# Substitutions in a minibinder against a carbon-nitrogen hydrolase family protein

The target is a carbon-nitrogen hydrolase family protein from Actinomycetes.

Target sequence: MSTPPADGPLPATPLRVAAVQSAARPLRTADNARAAAARAADAAHRGARLVVLPELHLSAYDLPGLARGTASGRGTDDVAIRADASRQVTDPRLTPLAAVAVRQGVTVVVGAAVRHPDGRLTNSLLAVHPGGAVTVPYDKQHLWHDEEAALFTPGTRDAALTVDGWRLGLGVCYDMSFPEHARAAALAGAHALLYPAAFAAGTEHRAAVYLRARALENTVHTVFANPVEGPRDRPCAGTSAVYGPDGGTLSRAPAGRDTTILADLDPENLARVRGRLRMLAECRASTRPVPG

Starting binder sequence: GDDYSDEDKEIIAENQALIDEALYHIIRGRAVFTNVKDPKKQQKAYKSYMKKADKVLEKLKKRPKFTDEQKELLQDAKEMAKELRDKHD

In silico complex, binder last:
């Protein structure tokens, strides 16, 4: 059966989401995880139940440094996070994040380079759960060309998380450029899509165009977590944002500023918008399957 | 600033490593109830992690010179361990 699964139920309660717009220190995995934990704790104190940090945040988006730091896998300090065959992570460097998740009842999504038991390296999202587990639910499917594609293996599976009844489709950066990615998540029942990213300074306008369109055409929320700073040859200037199911802006960060933005995802608004904009229902009712 | 002597910085760093280790074991012990299905294996693994955490917490009782932030983290660790024991012991 190749039909998309039916919609899940709409959430019963609002979800406060945070997108963290901060700098990561290249290749300083332990320091970045501790800094991310401090940001997640602050966001949780402000009521966030989901905290989203940028693509490859535990190492920064430093492809030459990642290539050196993940070569052979034999150094005393591996920049990558190792996952087991069940996609679980027990790396002690994640302890500060896990402690925040447990203490404050928050889910944290953060980008990392992940080494798998078969030796593959993936550009992945870690999920840090309120129960204390750390998992790898998603590997970036559409790798940026050149250095990123040479370093990482593309993921092959769509994925989602559920937080407080909200189904959150998972993506990373360049995945947003492919409307098929967002549509598949929406047809699988996503209420929001997460796109942690590392758009370089001067390129962020494309993310706004993509994610407003992805939100509107699929009647979902989109979350853009983009960092500031980064390696000297490829700095980022943020403009993190949350867009609503009608394509409107729920929250937006200024360029260049270290900050965390918050947005409330409202199930009543989602229902109202989907009642007016029925593209998903019509797509599901169609006898002509979506290609792809 | 950097108001700590080099000797104090080393002690603070060592204390941070011990606090992190205690938290690690407590959190791993908590995660057992999500990751391990068999109730007997759950309890065995949980008790093993909590024993390791207790050993580190006993070392921490003997340490001097915690920063205010470290005192908060240590208190959090103790509270997390107590909550877990109240629920699963």
């Amino acid at each position: 059966m190749s039909t998309p699964p039916a919609d899940g139920p709409l959430p019963a309660t609002p979800l406060r989401v945070a997108a963290v717009q901060s700098a990561a220190r290249p290749l300083r995995t332990a320091d970045n995880a501790r800094a991310a934990a401090a940001r997640a704790a602050d966001a949780a104190h402000r009521g966030a139940r989901l905290v989203v940090l940028p693509e490859l945040h535990l190492s920064a988006y430093d492809l030459p440094g990642l290539a050196r730091g993940t070569a052979s896998g034999r150094g005393t300090d591996d920049v990558a996070i190792r996952a087991d065959a069940s996609r679980q992570v027990t790396d002690p460097r994640l302890t500060p994040l896990a402690a925040v998740a447990v203490r404050q009842g928050v889910t944290v999504v953060v980008g990392a380079a992940v080494r798998h038991p078969d030796g593959r390296l993936t550009n992945s999202l870690l999920a840090v759960h309120p129960g204390g587990a750390v998992t790898v639910p998603y590997d970036k499917q559409h790798l940026w060309h050149d250095e990123e594609a040479a370093l990482f293996t593309p993921g092959t599976r769509d994925a989602a998380l559920t937080v407080d009844g909200w189904r959150l489709g998972l993506g990373v950066c360049y995945d947003m450029s492919f409307p098929e990615h967002a549509r598949a998540a929406a047809l699988a029942g996503a209420h929001a899509l997460l796109y942690p990213a590392a758009f370089a300074a001067g390129t962020e306008h494309r993310a706004a165009v993509y994610l407003r369109a992805r939100a509107l055409e699929n009647t979902v929320h989109t979350v853009f977590a983009n960092p500031v700073e980064g390696p000297r040859d490829r700095p980022c200037a943020g403009t993190s944002a949350v867009y609503g199911p009608d394509g409107g802006t729920l929250s937006r960060a200024p360029a260049g500023r270290d900050t965390t933005i918050l947005a409330d995802l409202d199930p009543e608004n989602l229902a109202r918008v989907r009642g007016r904009l029925r593209m998903l229902a019509e797509c599901r009712a169609s006898t002509r399957p979506v290609p792809g | 600033g950097d108001d700590y002597s080099d000797e104090d910085k080393e002690i603070i760093a060592e204390n941070q490593a011990l606090i992190d280790e205690a938290l690690y074991h407590i959190i791993r012990g908590r995660a057992v109830f999500t990751n391990v299905k068999d109730p007997k294996k759950q309890q065995k693994a949980y008790k093993s992690y909590m024993k390791k955490a207790d050993k580190v917490l006993e070392k921490l009782k003997k340490r001097p010179k915690f920063t205010d932030e470290q005192k908060e983290l240590l208190q959090d660790a103790k509270e997390m361990a107590k909550e877990l024991r109240d629920k699963h012991d």

Every structure and binding outcome here is an in silico prediction, and none has been measured.

## Q16→E and E83→Q

The first candidate pairs Q16→E in the binder's first helix with E83→Q in its third, and it is predicted to bind more loosely than the incumbent, which is the starting design.

Q16 only grazes the target's R34, whereas E16 forms a salt bridge with it. Meanwhile, Q83 gives up the salt bridge that E83 makes with the target's R103 and finds no steady partner. Elsewhere, the binder's Y24 and M80 gain packing on the target's T95 and R103 respectively, and its R30 hydrogen bonds to the backbone of target G131.

These contacts don't explain the decline, and either substitution could be responsible. Neither is kept.

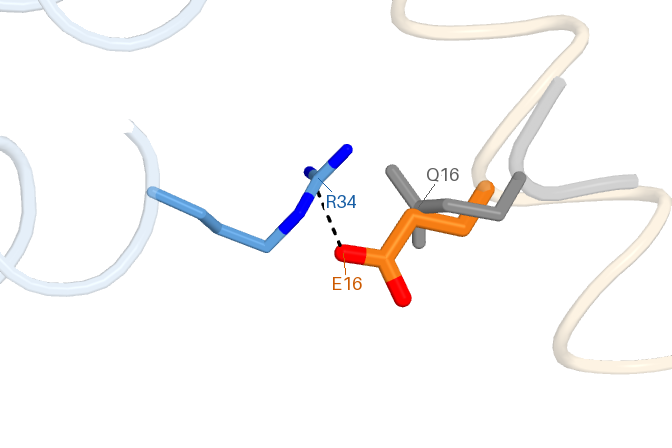
Q16→E beside the target's R34, with the old side chain in gray, the new one in orange and target residues in blue. In every panel, a dashed line is a polar contact in that particular model; some don't hold up in repeat predictions, and the text doesn't count them.

## E79→K

The E79→K variant shows essentially unchanged predicted binding.

E79, in the binder's third helix, packs against the target's R103 and forms a salt bridge with it. K79 has no steady target contact, as you might expect of a lysine facing an arginine, and the binder's E83 loses its bridge too. The Y24 and M80 packing seen in the previous candidate reappears and may compensate. Evidently the model can spare some of the charge pairing around R103. The incumbent stays.

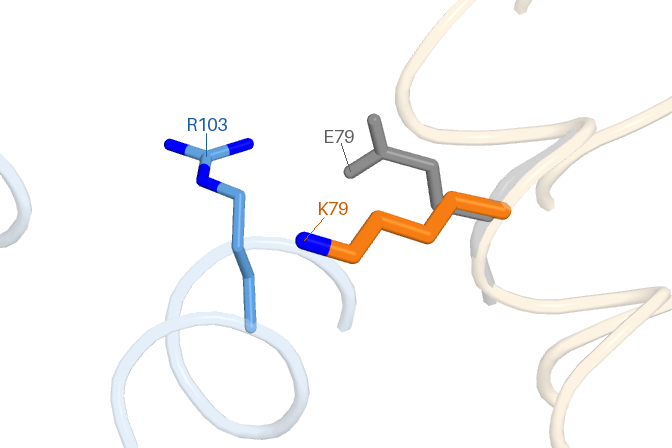
E79→K beside the target's R103.

## L23→Q

Predicted binding with L23→Q worsens sharply.

L23 sits in the binder's first helix and only brushes T95 and A99 on a target helix. With glutamine there, the model cannot place the binder with confidence, so there are no new contacts to compare. A plausible reading is that leucine shields this patch from water or supports the binder's own fold, jobs a polar amide does poorly. Light contact does not make a residue dispensable, and L23 stays.

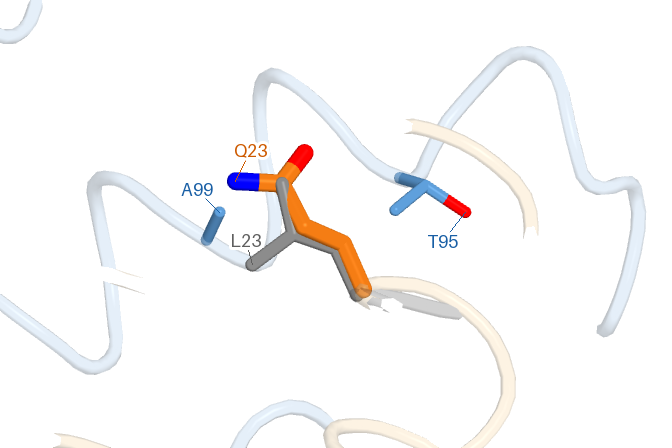
L23→Q with the target's T95 and A99.

## Q16→E and D76→G

Combining Q16→E with D76→G makes predicted binding much weaker.

In the incumbent, Q16 lies at the edge of the target's R34, while D76, in the binder's third helix, forms a salt bridge with the target's R103. The candidate has no reliable pose. Glycine removes that carboxylate and tends to destabilize helices, which makes it a reasonable suspect. However, Q16→E has now appeared in both unfavorable pairs and cannot be cleared. Both substitutions are dropped.

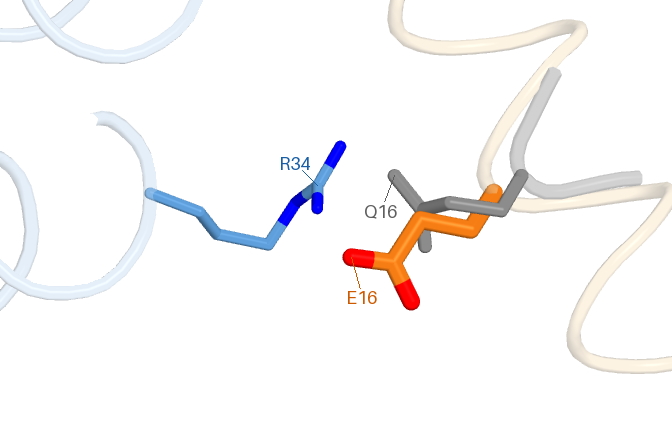
Q16→E near the target's R34.

## Y24→E

Once Y24→E is made, the binder is expected to grip the target far more loosely than the incumbent does.

Y24 reaches from the binder's first helix to pack on the target's P92 and hydrogen bond to the backbone of T90, in a target loop. No dependable binding arrangement emerges with glutamate. Aromatic rings stack well against proline, and a shorter, charged side chain probably reproduces neither that fit nor the reach to the backbone. Tyrosine is retained.

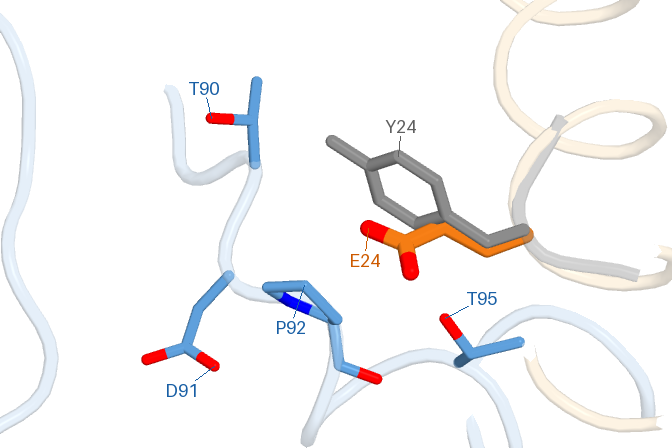
Y24→E laid onto the incumbent's pose, with the target's T90, D91, P92 and T95.

## Q16→M

The outcome of Q16→M is a predicted gain in binding.

Where glutamine barely reaches the target's R34, methionine packs against it. Arginine has a hydrocarbon stem and a flat guanidinium face, and a flexible nonpolar side chain can lie along either. That probably suits this spot, since the binder's D20 already supplies a salt bridge to R34.

The binder's Y24 also gains packing on target T95, while its A31 eases away from target A133 and its E79 loses the bridge to target R103. This candidate becomes the incumbent, so M16 is carried forward.

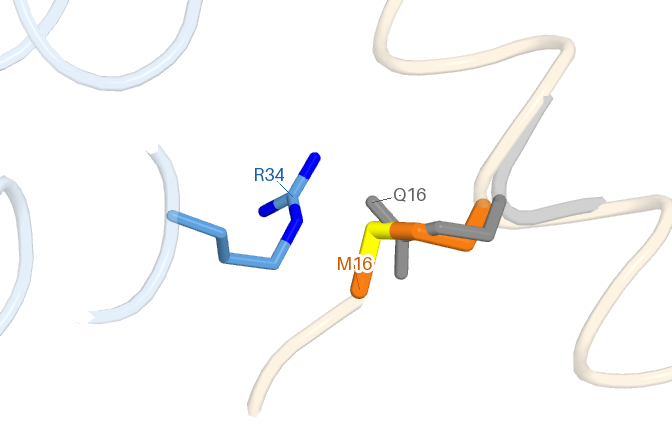
Q16→M beside the target's R34.

## A31→G and D76→N

Next comes A31→G with D76→N, and the result is predicted to be a far looser binder than the incumbent.

A31, in the binder's first helix, skims the target's G131 and A133. D76 both packs on and pairs with the target's R103. The candidate yields no trustworthy pose. Glycine removes a methyl group and may loosen the helix, while asparagine keeps roughly aspartate's shape without its charge. Either change could account for the loss, and neither is adopted.

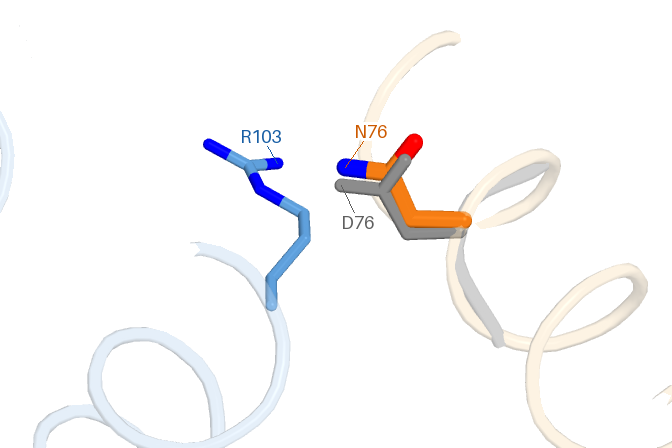
D76→N laid onto the incumbent's pose, beside the target's R103.

## I27→V

The I27→V variant shows about the same predicted binding as the incumbent.

I27, in the binder's first helix, packs on the target's A98 and A99 in a helix and G132 in a strand. Valine reaches the same residues. These small target residues leave a surface that a branched hydrophobic side chain can cover, and being one carbon shorter seems to cost little. With no gain to show for the change, I27 remains.

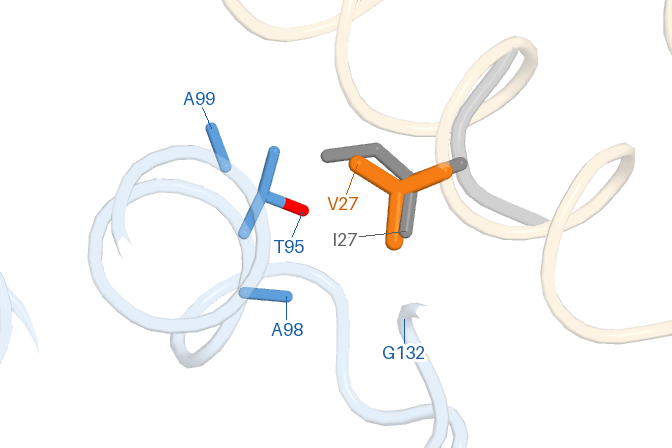
I27→V with the target's T95, A98, A99 and G132.

## A31→P and D76→P

Modelled binding with A31→P and D76→P worsens severely.

The substitutions replace A31's light touch on target G131 and A133 and remove the charge that D76 offers target R103. The binder's placement becomes uncertain. Proline lacks a backbone NH and strains a helix, and here it enters both helices that face the target. Damage to the fold is therefore plausible, on top of the lost salt bridge. The incumbent is unchanged.

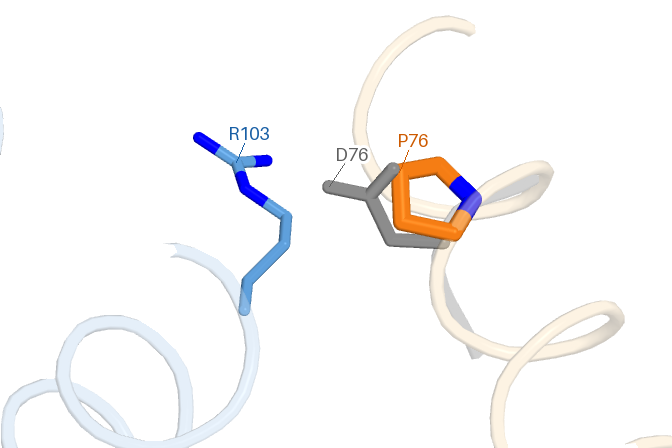
D76→P laid onto the incumbent's pose, beside the target's R103.

## D20→F and I27→V

Together, D20→F and I27→V make predicted binding much weaker.

The incumbent uses D20, in its first helix, for a salt bridge to the target's R34, and I27 to cover target A98, A99 and G132. The candidate settles into no convincing pose. Because I27→V is tolerated alone on this same incumbent, D20→F is the likely cause. Phenylalanine removes the counter-charge for R34 and may be too bulky for the space. Both substitutions are discarded.

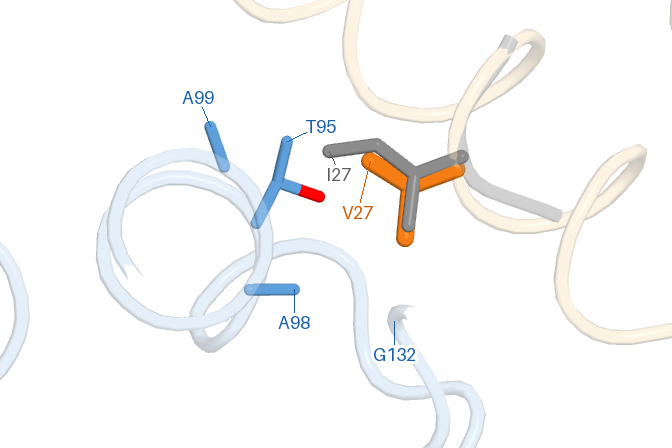
I27→V near the target's T95, A98, A99 and G132.

## R28→L and R30→I

With R28→L and R30→I in its first helix, the binder is expected to hold the target more loosely than the incumbent does.

L28 packs on the target's T90 and I30 on its V102, just as the arginines do. The binder's I27 and A31 even gain packing on target V102 and G132 respectively. However, M16 loses its packing on target R34, and the binder's N35 loses a hydrogen bond to target Q88.

A small shift of the helix may be giving up the benefit of M16, though I can't assign that to either substitution. The pair is not kept.

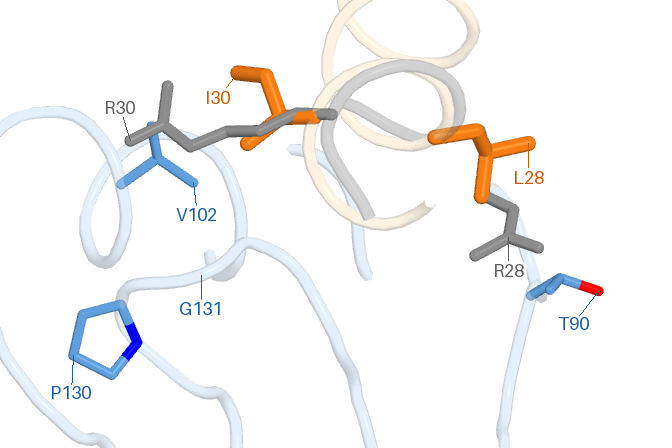
R28→L and R30→I with the target's T90, V102, P130 and G131.

## R28→Q and A31→L

The outcome of R28→Q with A31→L is a large predicted gain in binding.

Q28 only brushes the target's T90, where R28 packs against it. L31 replaces alanine's glancing contact with packing on G132 and A133 in the target's strand. The hydrogen bond from binder N35 to target Q88 disappears, so it seems dispensable.

Leucine plausibly fills space that alanine leaves open, extending the nonpolar surface one helical turn beyond I27. Still, neither substitution is tested alone, so the credit belongs to the pair. Both join M16 in the new incumbent.

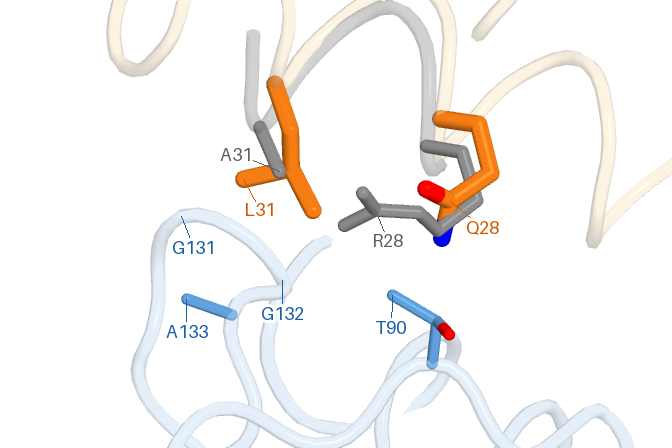
R28→Q and A31→L with the target's T90, G131, G132 and A133.

## I27→A and D76→W

This candidate carries I27→A and D76→W, and it is predicted to be a looser binder than the incumbent.

The modelled pose changes. I27's packing on target A98, A99 and G132 gives way to A27 on target L187 and A188. W76 abandons target R103, packs on the target's P4, D7, G8, P9, A188, G189 and R284, and hydrogen bonds to the backbone of P5.

Those contacts belong to a different site, so they don't show an improvement of the original interface. Shrinking a hydrophobic anchor while removing a salt bridge may make the original site less attractive. Neither substitution is carried forward.

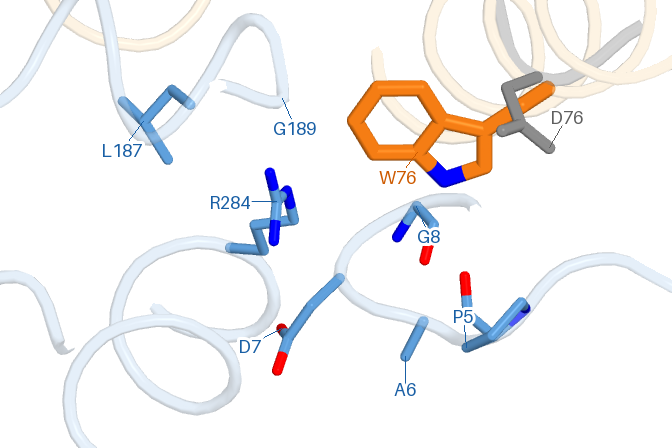
D76→W with the old binder laid onto the new pose, among the target's P5, A6, D7, G8, L187, G189 and R284.

## Y24→L

The Y24→L variant shows greatly reduced predicted binding.

As with glutamate, the model finds no secure pose once tyrosine's packing on target P92 and hydrogen bond to the T90 backbone are taken away. Leucine is nonpolar and comfortable in a helix, so hydrophobicity alone appears insufficient. The ring, the hydroxyl or both probably matter. Y24 stays.

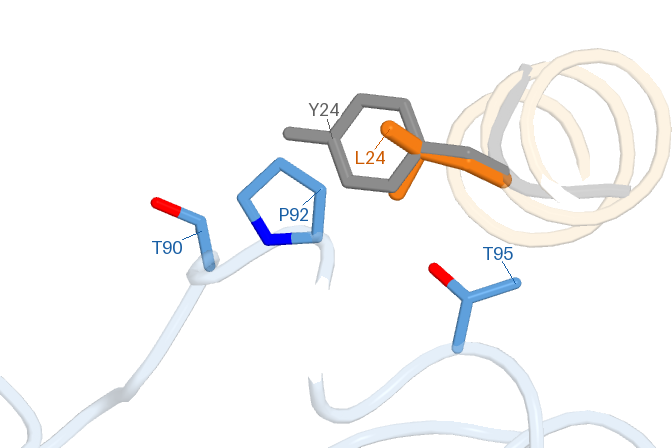
Y24→L laid onto the incumbent's pose, with the target's T90, P92 and T95.

## The best design and what the target favors

The best design carries Q16→M, R28→Q and A31→L. It has a confidently modelled interface and is predicted to bind far better than the starting design.

Final binder sequence: GDDYSDEDKEIIAENMALIDEALYHIIQGRLVFTNVKDPKKQQKAYKSYMKKADKVLEKLKKRPKFTDEQKELLQDAKEMAKELRDKHD

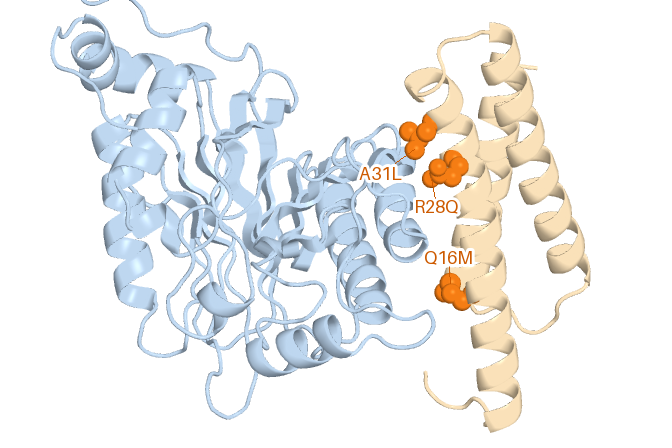
The final complex, with the target in pale blue, the binder in pale orange and the side chains that differ from the start as orange spheres.

The predictions favor a nonpolar stripe along the binder's first helix: L23 on target A99, isoleucine or valine at 27 over target A98, A99 and G132, and L31 on target G132 and A133, tested together with Q28. Beside that stripe, they favor tyrosine at 24 for target P92 and the T90 backbone. The binder's R30 and M80 cover target V102, with R30 also hydrogen bonding to the G131 backbone.

The target's arginines appear to want both packing and negative charge. R34 gets these from binder M16 and D20, while R103 is met by M80, D76, E79 and E83. E79 tolerates a charge reversal in the starting design. Every candidate that replaces D76 fares worse, although each also carries another substitution.

The predictions argue against glutamine at binder position 23, glutamate or leucine at 24, and phenylalanine at 20. With less certainty, they also discourage glycine or proline in the contacting helices, and replacing R28 and R30 together with hydrophobic residues.